# Substitutions in a minibinder against RadC

The site on DNA repair protein RadC from Gammaproteobacteria mixes greasy helical surface with acidic and basic side chains. A binder must cover the hydrocarbon without burying unpartnered charges. The candidate here is a 67-residue minibinder with two helices. All structures and changes in binding come from a computational model, not from measurement.

Target sequence: MKLLSELSEQELIEEAKNILYKRMLNEGKELDSPKAVRDYLHLALGEEEREVFAVIFLNNRHQVIEFEKMFFGTIDSSAVYPREIAKAALKHNSAALIIAHNHPSGDMTPSNADKQITTRIVDAMGLLDIRVLDHFIVGNDSPYSFAEHGLL

Starting binder: DEDEEVLERIGRLAERAFDREERSLERLAEVSGDESRRRAARRVRRRLRALRLIASIFLEERERLRQ

Predicted starting complex, target first:
Amino acid sequence: MKLLSELSEQELIEEAKNILYKRMLNEGKELDSPKAVRDYLHLALGEEEREVFAVIFLNNRHQVIEFEKMFFGTIDSSAVYPREIAKAALKHNSAALIIAHNHPSGDMTPSNADKQITTRIVDAMGLLDIRVLDHFIVGNDSPYSFAEHGLL
Amino acid sequence: DEDEEVLERIGRLAERAFDREERSLERLAEVSGDESRRRAARRVRRRLRALRLIASIFLEERERLRQ
Repeated sequence: MKLLSELSEQELIEEAKNILYKRMLNEGKELDSPKAVRDYLHLALGEEEREVFAVIFLNNRHQVIEFEKMFFGTIDSSAVYPREIAKAALKHNSAALIIAHNHPSGDMTPSNADKQITTRIVDAMGLLDIRVLDHFIVGNDSPYSFAEHGLL
Repeated sequence: DEDEEVLERIGRLAERAFDREERSLERLAEVSGDESRRRAARRVRRRLRALRLIASIFLEERERLRQ
């Protein structure tokens, strides 16, 4: 394994993401830090030049299981498939999810399409007793939280 | 030690990103197309913010190791 001083810029970014991912895992304890989630998502999605839709999978104790980038390109009801999210959640034995996507423009304001797809996902997951805890939008600044703004 | 070398390298990356931003803004003054200019400026700002966040992460981690 290379020394940190030998890493390229991209490798330093990946190591920073690894540090943040470990903070989000919280030593196997319940996820309790919105800051840890925001910082991780900021680095994981912030450099994407197109829209990327991602999911953090959590178990019934709200411990993080896995992070997946699932859909790529314009994020709307025709590009995001709740059935694929459900399949991944069942594969991971998830009880809860945090969903996220970036806006390459940098503007973190939810669009109507963002709100509509969020509702569709919440409804679909609800049929499977899987909770959607939040939706984060990643842009130029700290990610926007649907839950903090009363949209979840 | 290793942590200090990483922070120094991040500092050099930040300086290069800042220099890239200055050159990009100079080139944008010469290019038509407001949308192309805005996209380039957004990319540079995003990169600078990411590098600042990375630096803060490694500084925080160094502080944790001291405890």

Each design makes substitutions in the incumbent, the best binder so far, and is compared with it.

## R46T/L53N/I57V/F58M

Problem: How does R46T/L53N/I57V/F58M, in helix 2, compare with the starting binder?

Solution: Predicted binding is weaker. Binder R46 originally hydrogen-bonds to the backbone of target P104, while binder L53, I57 and F58 cover a patch including target A16, I19, L20 and L43. The model cannot place this variant reliably. Lost hydrophobic cover is a plausible cause, but no single substitution can be blamed.

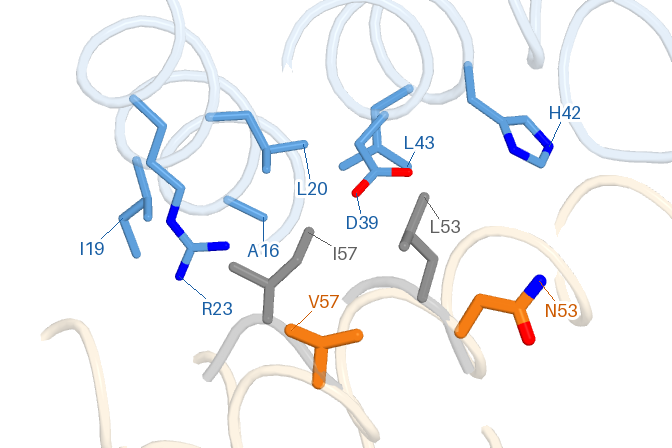
L53N/I57V laid onto the earlier pose near target I19, L20 and L43, with old side chains gray, new ones orange and target residues blue. These views use one predicted model apiece and draw its polar contacts as dashes; the text goes by what most predictions agree on, which may be fewer bonds.

## E60A

Problem: What does E60A, in helix 2, do?

Solution: It comes out behind in the prediction. Binder E60 forms a salt bridge with target R23, which alanine cannot replace. The variant has no dependable pose, and the missing charge may be why.

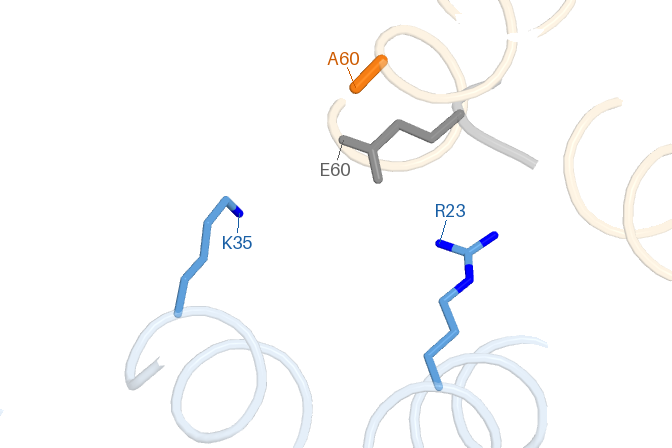
E60A with target R23 and K35.

## E61Q

Problem: How does the neighboring E61Q fare?

Solution: Predicted binding is essentially unchanged. The salt bridge to target R23 becomes a hydrogen bond, and glutamine also rests against target I19. Elsewhere, helix 2 gains contacts and helix 1 loses some. A neutral polar group appears sufficient, but the incumbent stays.

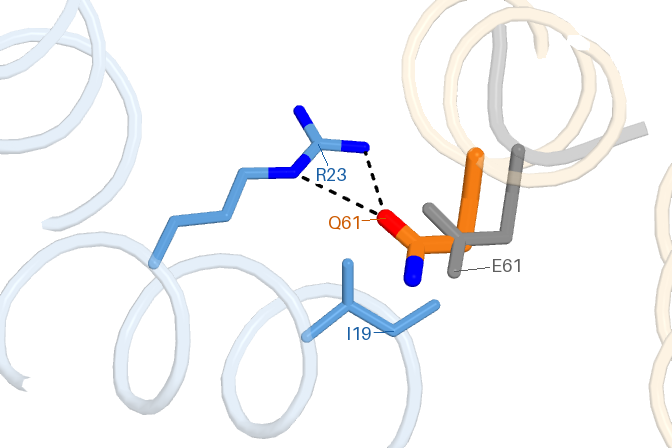
E61Q with target I19 and R23.

## R64Y

Problem: What follows from R64Y, late in helix 2?

Solution: Predicted binding is reduced. Binder R64 lies against target R23 despite their like charges. Tyrosine would remove that repulsion, yet its placement is uncertain, and the starting contacts do not explain the loss.

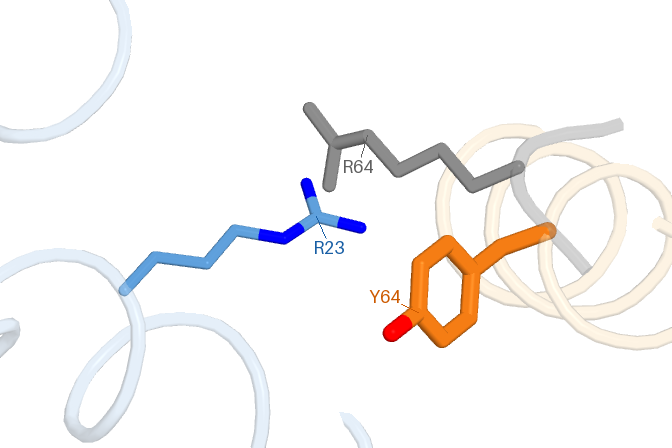
R64Y with target R23.

## R47Q/R49K/L53Y/F58Y

Problem: How does helix 2 respond to R47Q/R49K/L53Y/F58Y?

Solution: The design falls behind in the prediction. In the incumbent, R47 grazes target E47, R49 hydrogen-bonds to the backbone of target N140, and L53 and F58 meet largely nonpolar surface. The tyrosines might bury hydroxyls there, but with several substitutions and no trustworthy pose, the cause stays open.

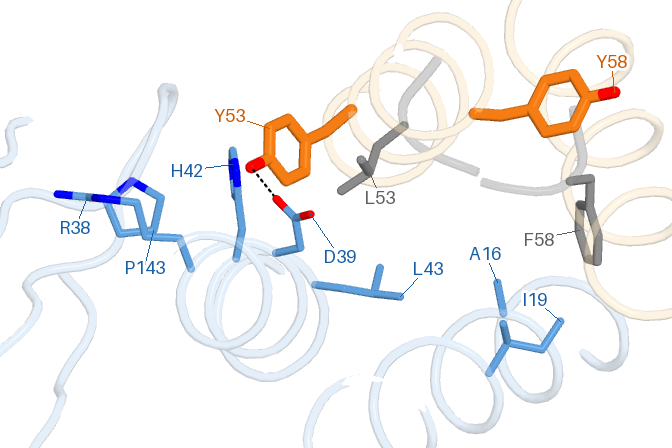
L53Y/F58Y with target A16, I19, H42 and L43.

## I54M

Problem: What is the effect of I54M, within helix 2?

Solution: Predicted binding is weaker. Binder I54 sits against target I13, A16 and L43, and the methionine variant finds no convincing position. Both side chains are hydrophobic, so the longer one may simply lack room.

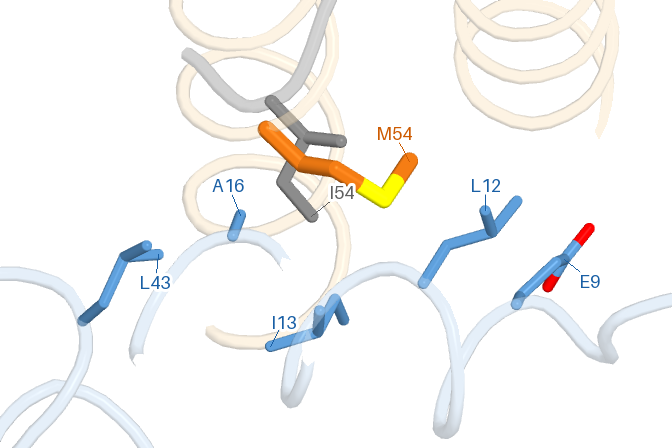
I54M with target I13, A16 and L43.

## E21R/G33A/D34S/R42E

Problem: What does E21R/G33A/D34S/R42E, spanning both helices and their loop, do?

Solution: Predicted binding is reduced. Of these binder residues, only R42 steadily contacts the target, hydrogen-bonding to the backbone of S105. Glutamate cannot donate that bond, though the other substitutions could also disturb the binder's fold. The variant's pose is unresolved.

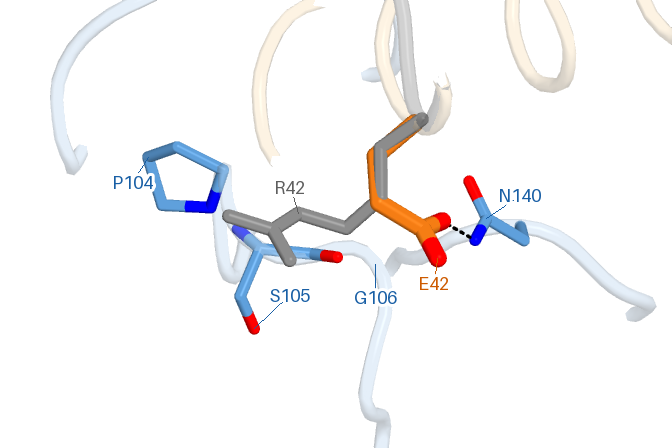
R42E with target P104, S105 and N140.

## L13M

Problem: How does L13M, in helix 1, fare?

Solution: The prediction is about level. Methionine keeps leucine's contact with target E9 and reaches target L12, while binder R47 gains a salt bridge to target E47. These additions bring no clear advantage, and leucine stays.

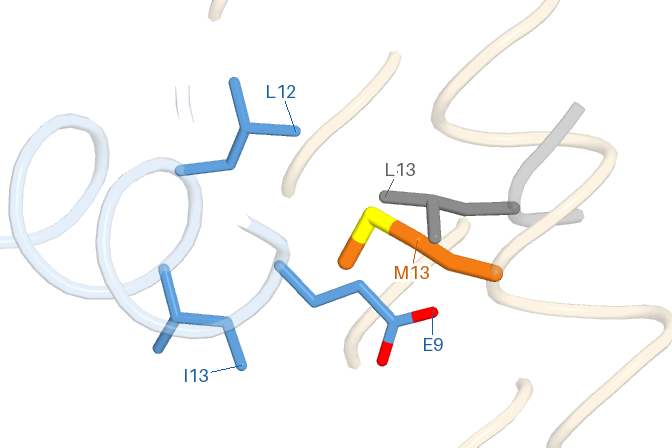
L13M with target E9, L12 and I13.

## R64I

Problem: What happens with R64I?

Solution: It comes out behind in the prediction. Arginine's contact with target R23 gives way to an uncertain pose, as with tyrosine. Both results suggest that binder R64 offers something, perhaps reach or charge, that outweighs the repulsion.

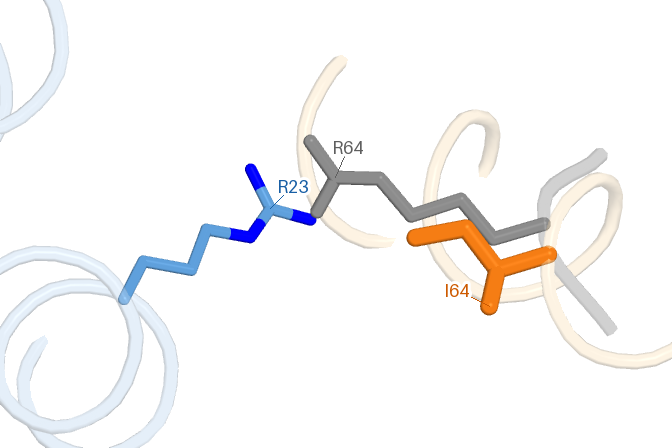
R64I with target R23.

## V31A

Problem: What does V31A, in the binder's loop, change?

Solution: Predicted binding is weaker. Binder V31 has no lasting target contact, yet the alanine variant cannot be placed reliably. Contacts do not explain this, though valine may help hold the helices together.

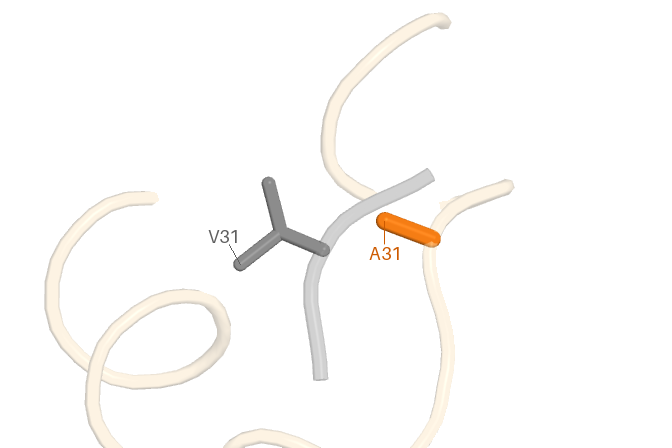
V31A laid onto the earlier pose, with no target residue close enough to draw.

## I54A

Problem: How does I54A compare with the incumbent?

Solution: Predicted binding is greatly improved, making this the new incumbent. Where isoleucine presses on target I13, A16 and L43, alanine only brushes L12, I13 and A16. Binder A17 and R20 now engage target E9, and binder R46 meets target E47, although some other helix 1 contacts disappear. Together with I54M, this suggests a tight spot where less bulk lets the binder seat better.

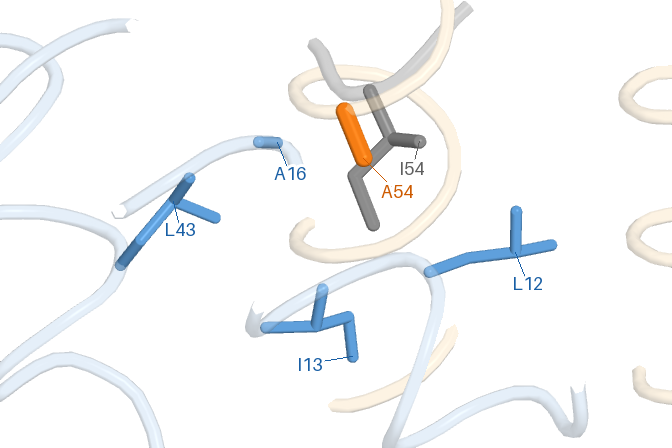
I54A with target L12, I13, A16 and L43.

## I57Y

Problem: What does I57Y do in the binder carrying A54?

Solution: Predicted binding is reduced. Isoleucine covers target A16, I19 and L20. Tyrosine keeps only L20 of these and hydrogen-bonds to target K35 and D39, while binder A17 and R20 lose target E9. The new polar bonds apparently fail to repay the disrupted packing.

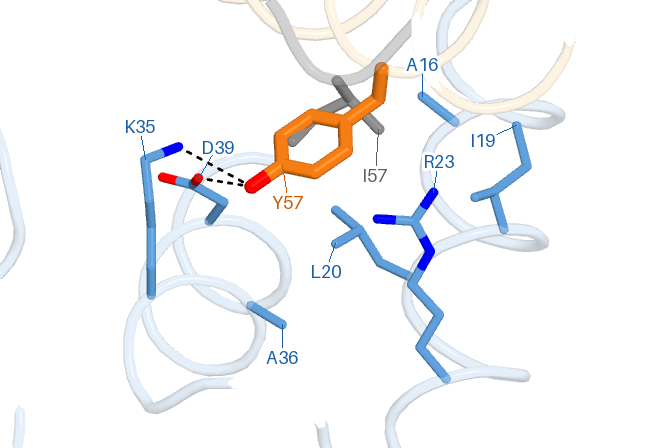
I57Y with target I19, L20, K35 and D39.

## R49N

Problem: How does R49N, in helix 2, fare alone?

Solution: Predicted binding is about the same. Asparagine preserves the hydrogen bond to the backbone of target N140 but gives up arginine's other contacts with that residue. Length and charge seem dispensable here. The incumbent stands.

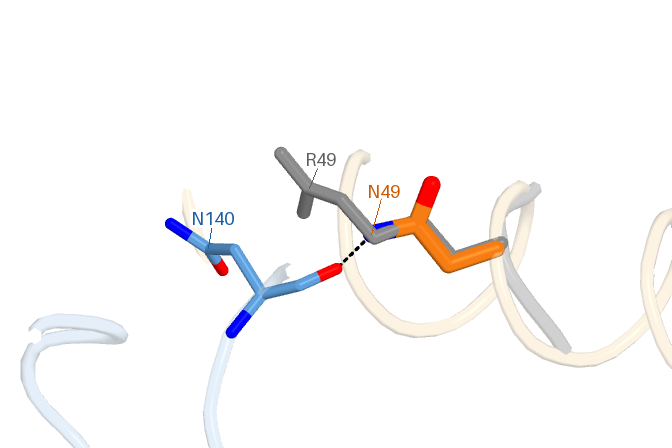
R49N with target N140.

## A17K/R47S/R49L/E60W

Problem: What results from A17K/R47S/R49L/E60W, across both helices?

Solution: The design comes out far behind in the prediction, with no reliable pose. In the incumbent, A17 touches target E9, R47 forms salt bridges with target E9 and E47, R49 bonds to target N140, and E60 pairs with target R23 and K35. Stripping these polar links together probably hurts, but their shares cannot be separated.

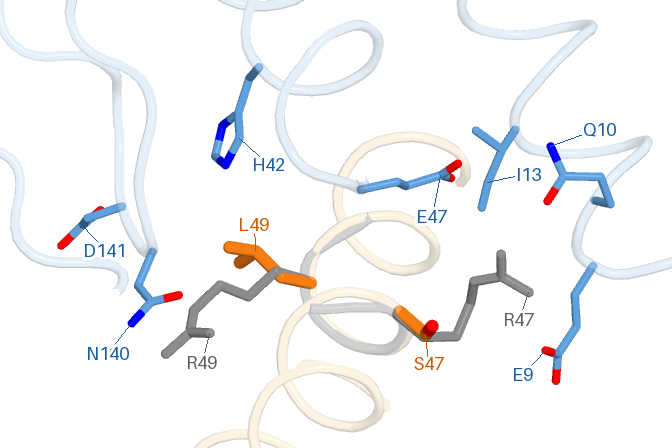
R47S/R49L with target E9, Q10, E47 and N140.

## E60D

Problem: What is the effect of E60D?

Solution: Predicted binding hardly moves, so glutamate stays. The shorter aspartate keeps the salt bridge to target R23, losing both the one to target K35 and the repulsion from target D39. Given E60A, the negative charge seems to matter more than reach.

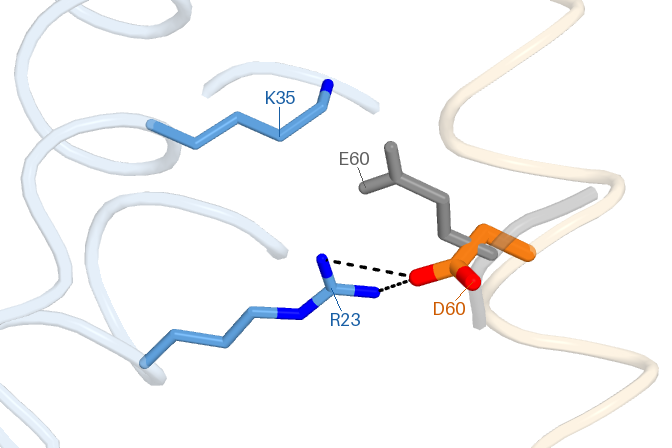
E60D with target R23 and K35.

## I57K

Problem: How does I57K fare?

Solution: Predicted binding is much weaker, and the pose is uncertain. Lysine would bring a charge to the nonpolar surface of target A16, I19 and L20, near positive target R23. Like I57Y, this suggests a preference for compact hydrocarbon.

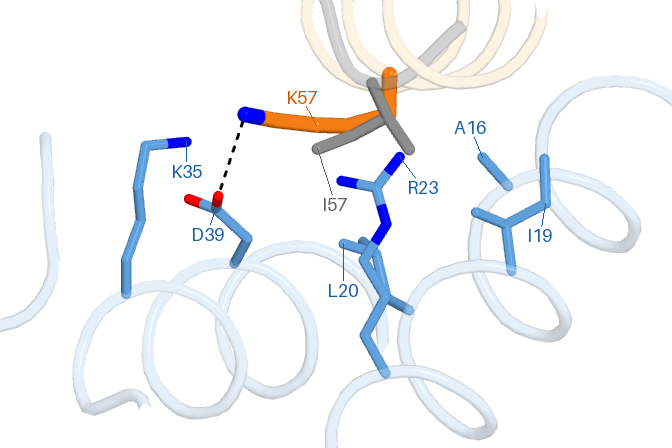
I57K with target A16, I19, L20 and R23.

## R20Y

Problem: What does R20Y, in helix 1, do?

Solution: Predicted binding is roughly unchanged, and the incumbent remains. Tyrosine loses arginine's salt bridge to target E9 and finds no steady partner, while binder F58 gains target M1, L3 and L7. The bridge is either minor or compensated.

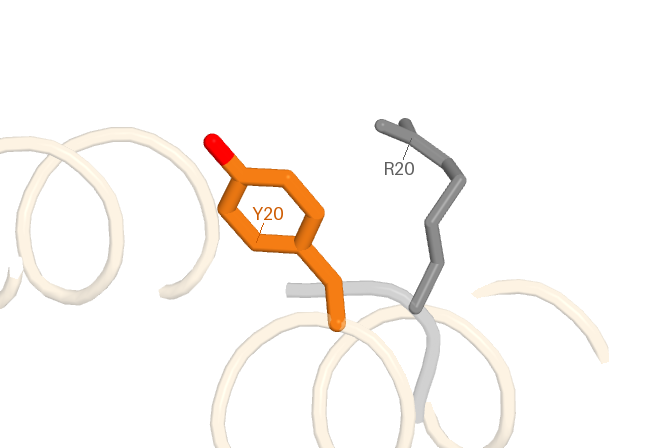
R20Y with the old binder laid onto the new pose and no target residue close enough to draw.

## I10L

Problem: How does I10L, also in helix 1, compare?

Solution: It comes out far ahead in the prediction and becomes the incumbent. Isoleucine has no steady target contact, whereas leucine lightly touches target L4, L7, L12 and E15. Binder R20 loses its bridge to target E9. Such light contacts hardly explain the large gain; leucine's greater helix propensity or better packing within the binder may contribute.

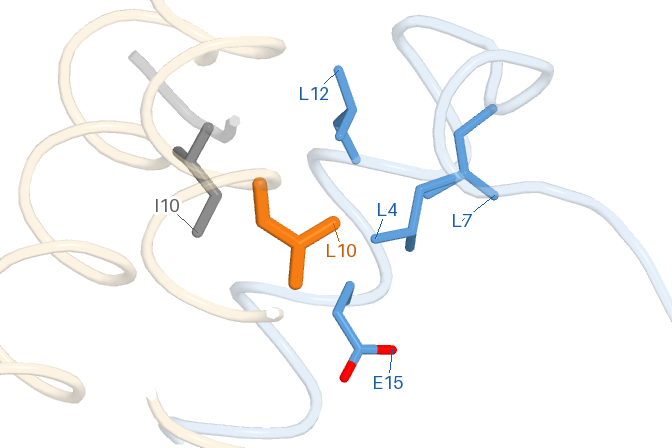
I10L with target L4, L7, L12 and E15, the old binder laid onto the new pose.

## E21N/R49N/I57V/L59F

Problem: What does E21N/R49N/I57V/L59F do in the binder carrying L10 and A54?

Solution: Predicted binding is stronger, and all four substitutions are kept. Binder N21 hydrogen-bonds to target E9, replacing a repulsion between glutamates, and binder R20 regains its bridge there. Binder N49 bonds to target N140, and binder V57 still covers target A16, I19 and L20. Neither leucine nor phenylalanine at binder position 59 steadily contacts the target. Relieving the repulsion is a plausible explanation, but E21N is never tested alone.

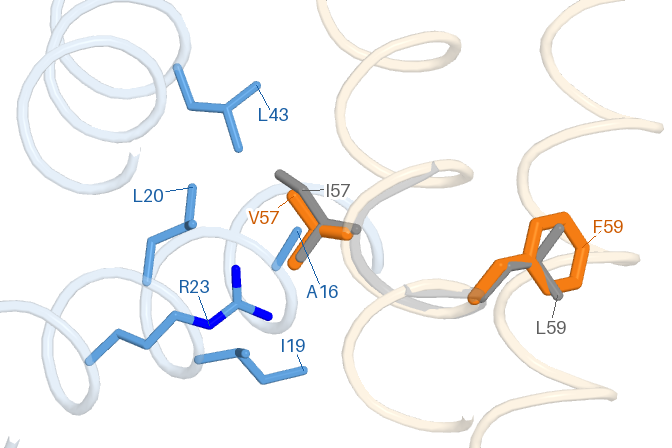
I57V/L59F with target A16, I19, L20 and L43.

## What RadC asks of a binder

The best design overall carries I10L/E21N/R49N/I54A/I57V/L59F, and its predicted binding is far stronger than the starting binder's.

Final binder: DEDEEVLERLGRLAERAFDRNERSLERLAEVSGDESRRRAARRVRRRLNALRLAASVFFEERERLRQ

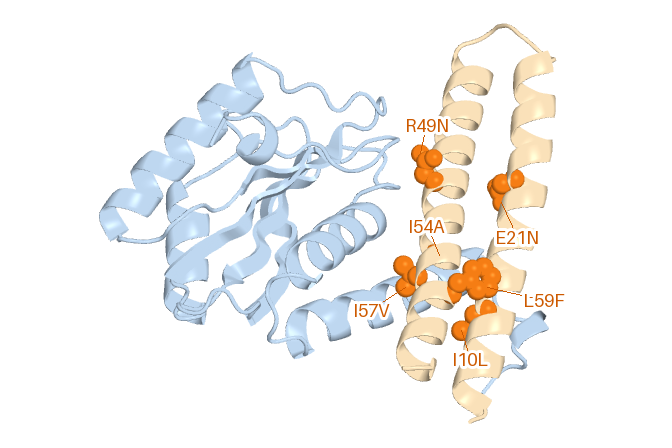
The final complex, with the target pale blue, the binder pale orange and substituted side chains as orange spheres.

The predictions favor a closely fitted hydrophobic center. Binder L53 and F58, substituted only in combinations, cover target L43 and the surface around target A16 and I19. Binder position 54 does best with a small alanine, position 57 with compact isoleucine or valine, and position 10 with leucine.

Around that center, the model favors complementary polar groups: an acid at binder position 60 and glutamate or glutamine at 61 for target R23, and a hydrogen-bonding side chain at 49 for target N140. The final pose also pairs binder R47 with target E9 and E47, binder N21 with target E9, and binder R64 with target E27 and D32, which may explain that arginine's value.

The predictions disfavor bulk at binder position 54, lysine or tyrosine at 57, alanine at 60 or loop position 31, and tyrosine or isoleucine at 64.